Engineer: The site centres on a glutamine in one of the target's strands, ringed by nanobody side chains. The target is an AIR9-like A9 domain-containing protein from Malpighiales, possibly just one domain of it.

Target sequence: MCHAKSVVEDDPLPAIVGLQIIGTAKPGKEVCATGYCTNGTTSCKFAWLRGSDVSSMDYVEGADKASYEITEDDINMYLAVEVKPIDSRARQGQAERIFANDRRKINHQV

Starting nanobody: QVQLQESGGGLVQAGGSLRLSCAVSGITVSSANLYWYRQAPGKQRELVAIILKSGRKFYADSAKGRFTISRDNTKNTVYLQMDNLKPEDTAVYYCNAQNSGRQYWGQGTQVTVSS

Co-folded model of the target and the binder:
Amino acid sequence: MCHAKSVVEDDPLPAIVGLQIIGTAKPGKEVCATGYCTNGTTSCKFAWLRGSDVSSMDYVEGADKASYEITEDDINMYLAVEVKPIDSRARQGQAERIFANDRRKINHQV
Amino acid sequence: QVQLQESGGGLVQAGGSLRLSCAVSGITVSSANLYWYRQAPGKQRELVAIILKSGRKFYADSAKGRFTISRDNTKNTVYLQMDNLKPEDTAVYYCNAQNSGRQYWGQGTQVTVSS
């Protein structure tokens, strides 16, 4: 009798690799989360976070896309994105978080 | 200071090949994650390829099977070999390095593919 291999045995959760935020982190400009989706990832959930302290961030209401427009509310704040990869069976992988602006507060001008 | 400088772009006919180079100074390519992005006129900049510091490689769907990212640690240089080029590949190509939580960008090199 042949032993059939089950999906569970070869079924790693969806994941994102090489997550970055690109674009100009200044008011009126747009930044975008990029990266490579693997392990059968078909979509990602995005959540943007803002805070005056990297250890205490709040979710930005309504900011649920890969792209984010920097506004004056972001000045003198840290900005981060949290990305949760999702596969075709609606399984969710480990959420990954990274900071915009090289982990520095958004500033008014250069 | 960290600098990235792309070269190797130009005009090529559809079906042709180009090899882009990204000379890196100020950091070691083996200690960084390295990326190629491209931006066509009127479009957003998009990811093309990744080589992680571990050496693992990943490609956007539009690049799979045609493009190859690589690095030469002795020359501290990253490459993008582009084969079977299509007019849709016309864009400015940017090299990017991520090292110690910071990103570094090159100036970009123009690739133009004529039909």

Analyst: That is the target's Gln20. Numbering runs sequentially along each chain, with no antibody scheme. Every structure and outcome here is computed, and none comes from an assay. Each round changes the template, meaning the best design so far.

Engineer: The first swaps are Y35N and Y59Q. The binder's Tyr35, in CDR1, hydrogen-bonds to the target's Gly18 backbone and rests against Gly18 and Gln20. Its Tyr59, in CDR2, grazes the target's Tyr36. Does binding go down?

Analyst: Yes, predicted binding drops sharply. Asn35 bonds to Gln20, but the pose shifts, and the binder's Tyr37 loses its hydrogen bonds to Gln20 and Thr34. The shorter side chain probably cannot bridge to Gly18.

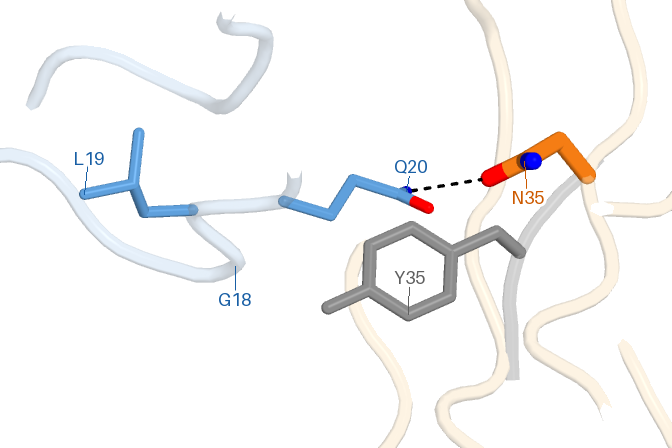
Y35N beside Gly18, Leu19 and Gln20, with the old side chain gray, the new one orange and target residues blue. Dashes in these pictures mark polar contacts in a single prediction; the text counts only contacts that most of the models share.

Engineer: The binder's Leu52, in CDR2, leans on the target's Val17. Does L52N, with Y59R at the position grazing Tyr36, impair binding?

Analyst: Yes, it is predicted to be badly impaired, and no reliable pose emerges. Asparagine is a poor partner for a greasy valine, though the arginine may share the blame.

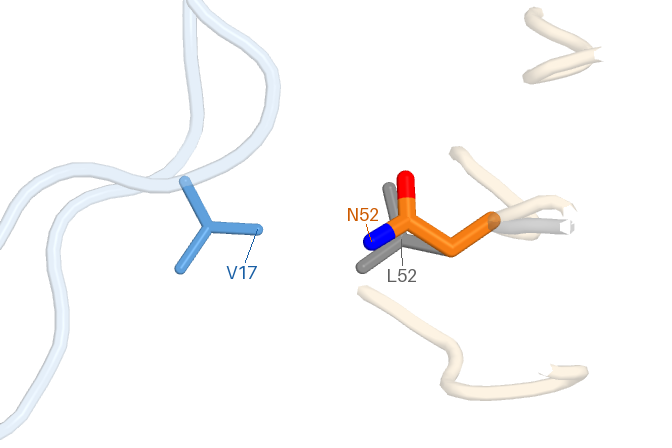
L52N near the target's Val17, overlaid on the template's pose.

Engineer: The binder's Leu34 has no lasting target contact. Its Gln103, in CDR3, lies against Gln20, bonds to the Ile21 backbone, and bonds to the target's Asp102 through its own backbone. Do L34N and Q103H sacrifice strength?

Analyst: Yes, much of the predicted strength goes, and the placement becomes uncertain. Histidine may not reproduce the amide's bond, and a polar residue at 34 could disturb the nanobody's core.

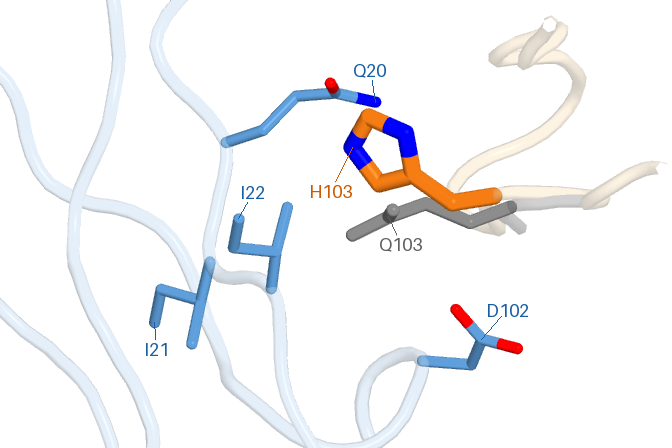
Q103H overlaid on the template's pose, with the target's Gln20, Ile21 and Asp102.

Engineer: In CDR2, Ile50 brushes the target's Val17, Gly18 and Tyr36, while Phe58 sits against Val17 and Tyr36. Do I50F and F58L hurt or help?

Analyst: They hurt predicted binding severely, leaving no trustworthy pose. Moving the ring from 58 to 50 may crowd one spot while underfilling the other.

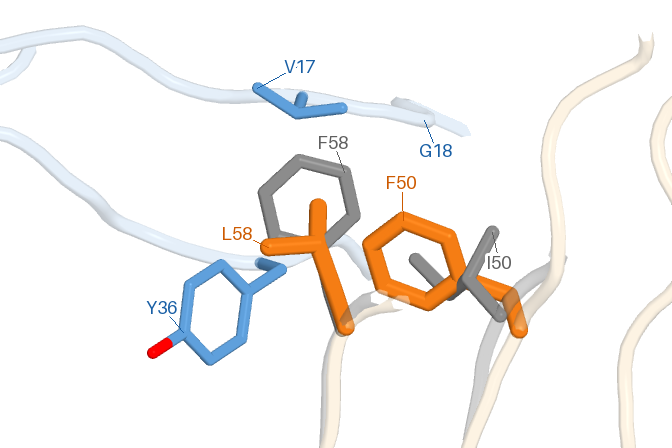
I50F and F58L overlaid on the template's pose, near the target's Val17, Gly18 and Tyr36.

Engineer: What would you anticipate from Y35F and Q103N? The old side chains bond to the backbones of Gly18 and Ile21, respectively.

Analyst: A steep computed decline. Phe35 still covers Gly18 and Gln20 but lacks the hydroxyl for the hydrogen bond. Asn103 bonds to Gln20 yet no longer reaches Ile21. Either lost link to the target's backbone could matter.

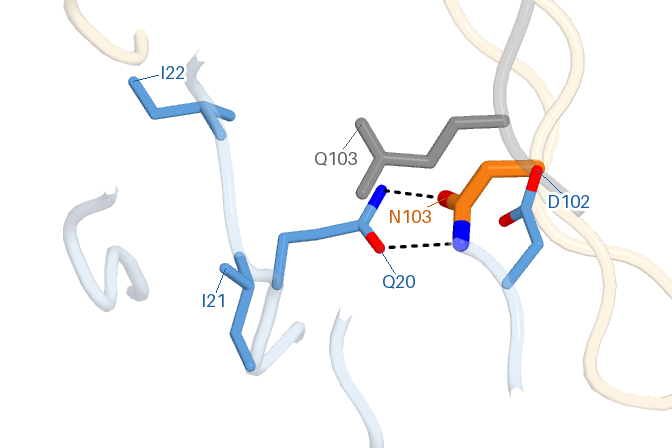
Q103N with the target's Gln20, Ile21 and Asp102.

Engineer: The binder's Phe58 meets Val17 and Tyr36, and its Gln98, in CDR3, lies against Gln20. After F58W and Q98L, does binding fall?

Analyst: Yes, predicted binding falls a long way, with no settled pose. Tryptophan may be too bulky, and leucine offers Gln20 no polar partner.

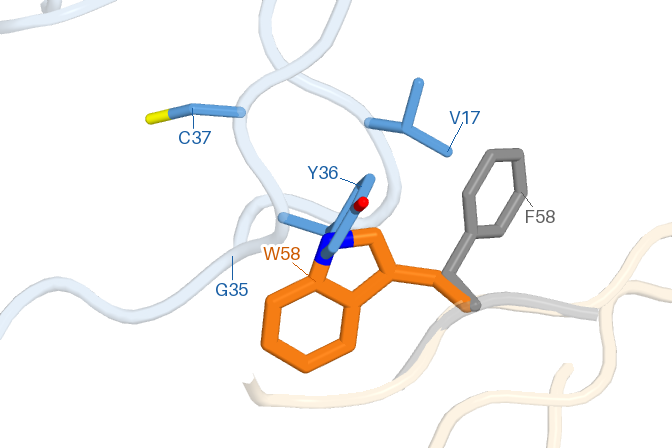
F58W overlaid on the template's pose, near the target's Val17 and Tyr36.

Engineer: Do S54N and Y59N, both in CDR2, impair binding? Ser54 has no regular target contact, and Tyr59 only grazes Tyr36.

Analyst: No, they improve predicted binding, and this becomes the template. Asn54 stays clear of the target and Asn59 still just skims Tyr36, so the contacts do not explain the gain.

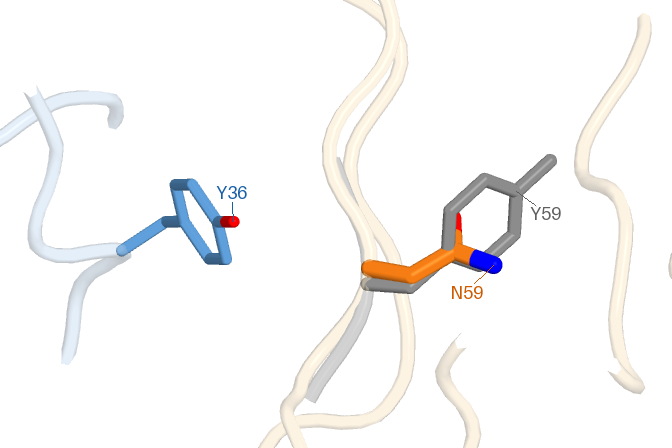
Y59N beside the target's Tyr36.

Engineer: Ile50 brushes Val17, Gly18 and Tyr36, and Gln103 touches Gln20, Ile21 and Asp102. Do I50V and Q103N sacrifice strength?

Analyst: Yes, the predicted loss is large. Val50 makes no consistent contact, and Asn103 keeps only its backbone bond to Asp102. Both Asn103 variants miss Ile21, suggesting that glutamine's extra length matters.

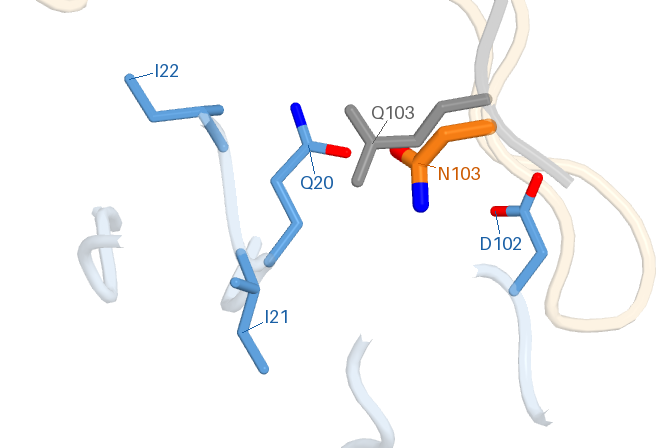
Q103N with the target's Gln20, Ile21 and Asp102.

Engineer: Say whether Y35F and F58Q hurt or help. Tyr35 bonds to Gly18, and Phe58 rests on Val17 and Tyr36.

Analyst: They hurt greatly in the prediction, and no dependable pose remains. Removing a hydrogen bond and an aromatic contact together probably loosens neighbouring parts of the interface.

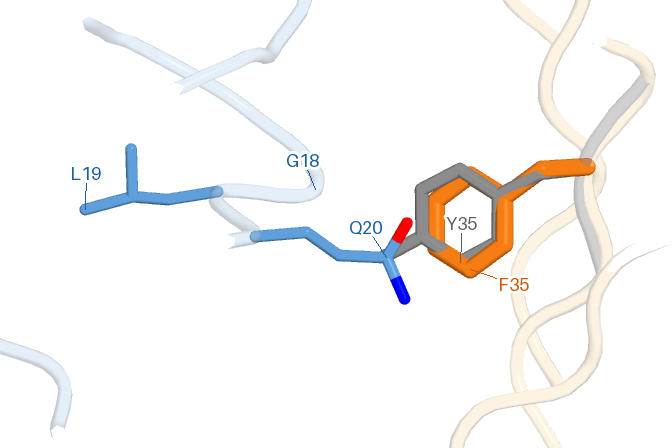
Y35F overlaid on the template's pose, near the target's Gly18, Leu19 and Gln20.

Engineer: What do you expect from N33I and F58Y? Asn33, in CDR1, has no stable target contact, while Phe58 has Val17 and Tyr36.

Analyst: A predicted improvement, so both swaps join the template. Tyr58 keeps the same partners, and Ile33 stays off the target. Retaining a six-membered ring plausibly preserves the fit, but no new contact accounts for the gain.

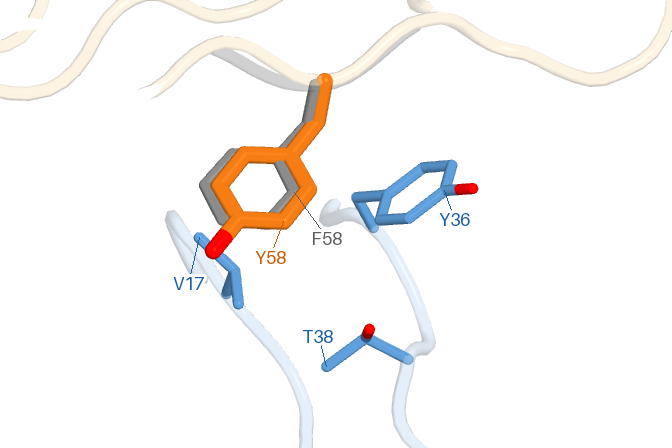
F58Y with the target's Val17, Tyr36 and Thr38.

Engineer: Tyr35 still bonds to Gly18, and the binder's Gly101, in CDR3, skims the target's Asp102. With Y35F and G101S, does binding go down?

Analyst: Yes, computed binding drops far, and the pose is unresolved. Every Phe35 variant so far fares badly, which points to the hydroxyl, although none isolates it.

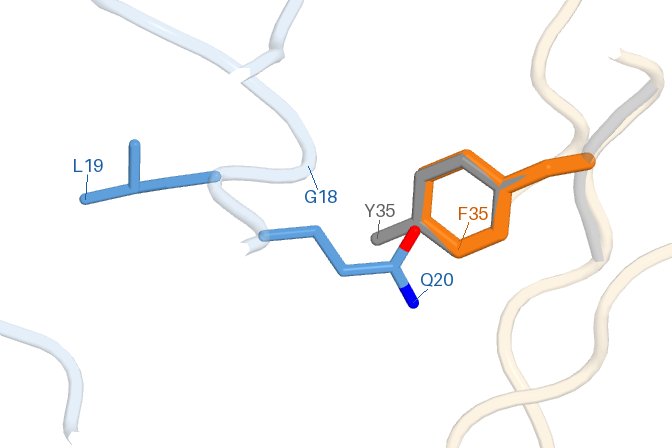
Y35F overlaid on the template's pose, beside the target's Gly18 and Gln20.

Engineer: In this template, Gln98 hydrogen-bonds to Gln20, and Gly101 barely meets Asp102. Do Q98N and G101K impair binding?

Analyst: No, predicted binding improves, and both are carried forward. Asn98 keeps the bond to Gln20, and Gln103 gains one, so the shorter amide may let the polar groups fit together better. Lys101 could complement the acidic Asp102, but it hardly touches it, and neither swap can claim sole credit.

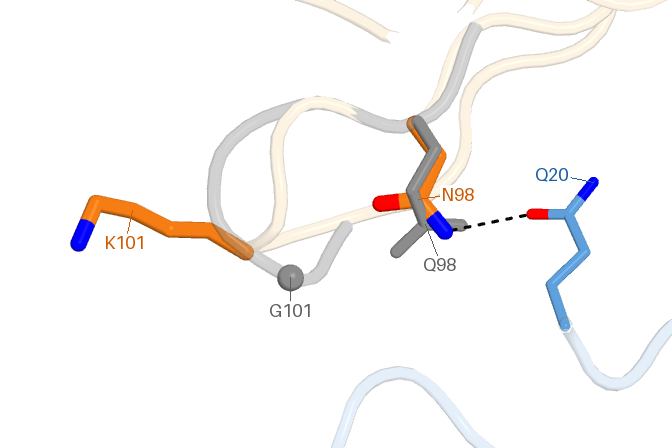
Q98N and G101K, with the target's Gln20.

Engineer: Asn98 bonds to Gln20. The binder's Arg102 presses against the target's Asp102 in a salt bridge, close to the target's like-charged Arg104. Do N98T and R102K sacrifice strength?

Analyst: Yes, a great deal of predicted strength is lost. The pose shifts, Lys102 merely brushes Ile22, and Thr98 bonds to Gln20 through its backbone. Tyr35 loses Gly18 and Gln20. Positive charge alone may not replace arginine's broad, hydrogen-bonding tip.

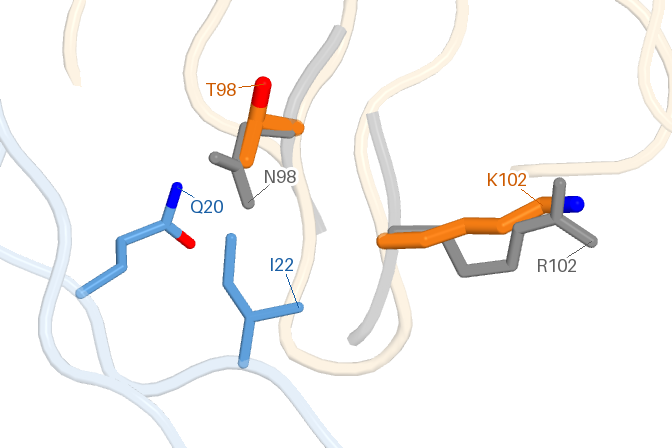
R102K and N98T near the target's Gln20 and Ile22, with the old binder overlaid on the new pose.

Engineer: The binder's Asn96 and Asn98 both hydrogen-bond to Gln20. Do N96S and N98R hurt or help?

Analyst: They hurt predicted binding heavily, and no convincing pose forms. Amides can both donate and accept hydrogen bonds with glutamine, whereas serine may fall short and arginine may be too large.

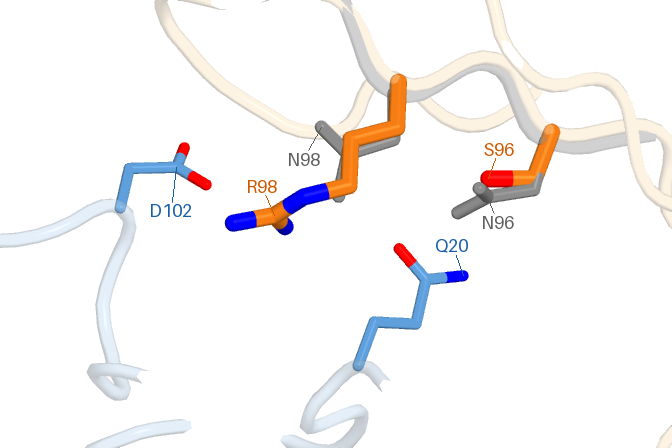
N96S and N98R overlaid on the template's pose, with the target's Gln20 and Asp102.

Engineer: What would you anticipate from Y35D and Y58I? The old tyrosines cover Gly18 and Gln20, and Val17 and Tyr36, respectively.

Analyst: A major predicted decline, without a credible pose. Aspartate probably brings an unpaired charge to the interface, and branched isoleucine lacks a ring's flat face.

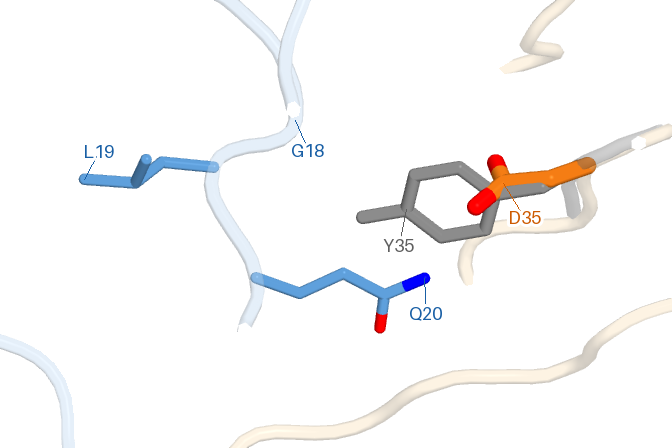
Y35D overlaid on the template's pose, near the target's Gly18, Leu19 and Gln20.

Engineer: Lys57, in CDR2, makes no sustained target contact, and Tyr58 lies on Val17 and Tyr36. After K57T and Y58L, does binding fall?

Analyst: Yes, predicted binding is plainly lower. Leu58 keeps both partners, Thr57 stays off the target, and the binder's Val48 and Ala60 gain backbone bonds to Tyr36. Even so, leucine seems an incomplete substitute for the ring, though losing Lys57 may contribute.

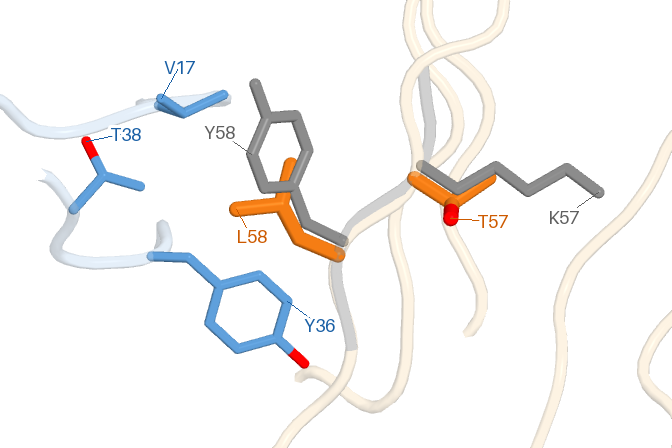
Y58L and K57T, with the target's Val17, Tyr36 and Thr38.

Engineer: Do Y58S and N98V impair binding? Tyr58 contacts Val17 and Tyr36, and Asn98 bonds to Gln20.

Analyst: Yes, the predicted impairment is severe, and the binder has no clear placement. Serine probably leaves the hydrophobic patch uncovered, while valine's side chain cannot hydrogen-bond.

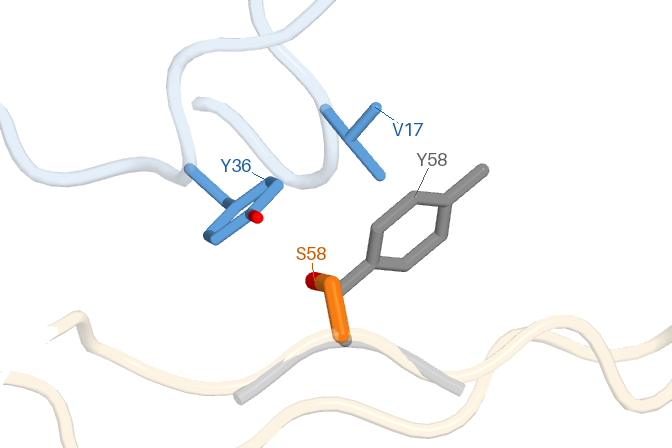
Y58S overlaid on the template's pose, beside the target's Val17 and Tyr36.

Engineer: Which design comes out best overall?

Analyst: The template carrying N33I, S54N, F58Y, Y59N, Q98N and G101K. Its predicted binding is far better than the starting design's, and its interface is modelled with confidence.

Final nanobody: QVQLQESGGGLVQAGGSLRLSCAVSGITVSSAILYWYRQAPGKQRELVAIILKNGRKYNADSAKGRFTISRDNTKNTVYLQMDNLKPEDTAVYYCNANNSKRQYWGQGTQVTVSS

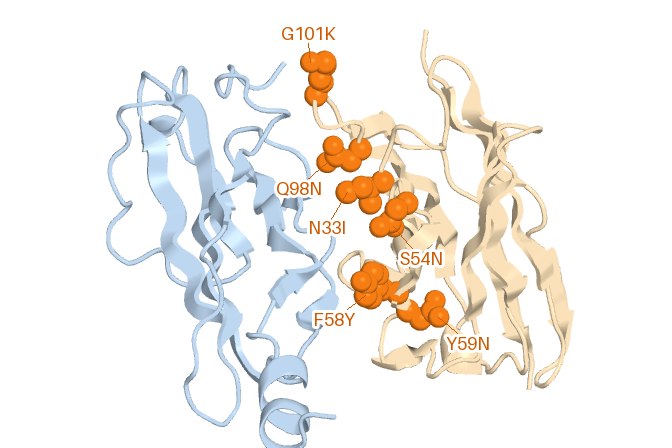
The final complex, with the target pale blue, the binder pale orange and the side chains that differ from the start as orange spheres.

Engineer: So what does this target want from a binder?

Analyst: The predictions favor surrounding the target's Gln20 with neutral hydrogen-bonding partners: the binder's Tyr37, Asn96, Asn98 and Gln103. They favor tyrosine at 35 and glutamine at 103, which reach the backbones of Gly18 and Ile21, and arginine at 102 to pair with Asp102. The target's Val17 and Tyr36 suit a six-membered ring at 58, with Leu52 also covering Val17.

The framework carries contacts too, although no round varies them. The binder's Tyr37 bonds to Thr34 and joins Arg45 and Trp105 against Ile22, Gln44 bonds to Glu30, and Leu47 lies on Gly35 and Tyr36.

The predictions disfavor removing the hydroxyl or ring at 35, shortening 103, putting non-amide side chains at 96 or 98, and using tryptophan or non-aromatic residues at 58. Because every swap comes paired, these preferences remain inferences. The computed gains come from conservative changes at contact positions and changes at the rim, with the core contacts kept intact.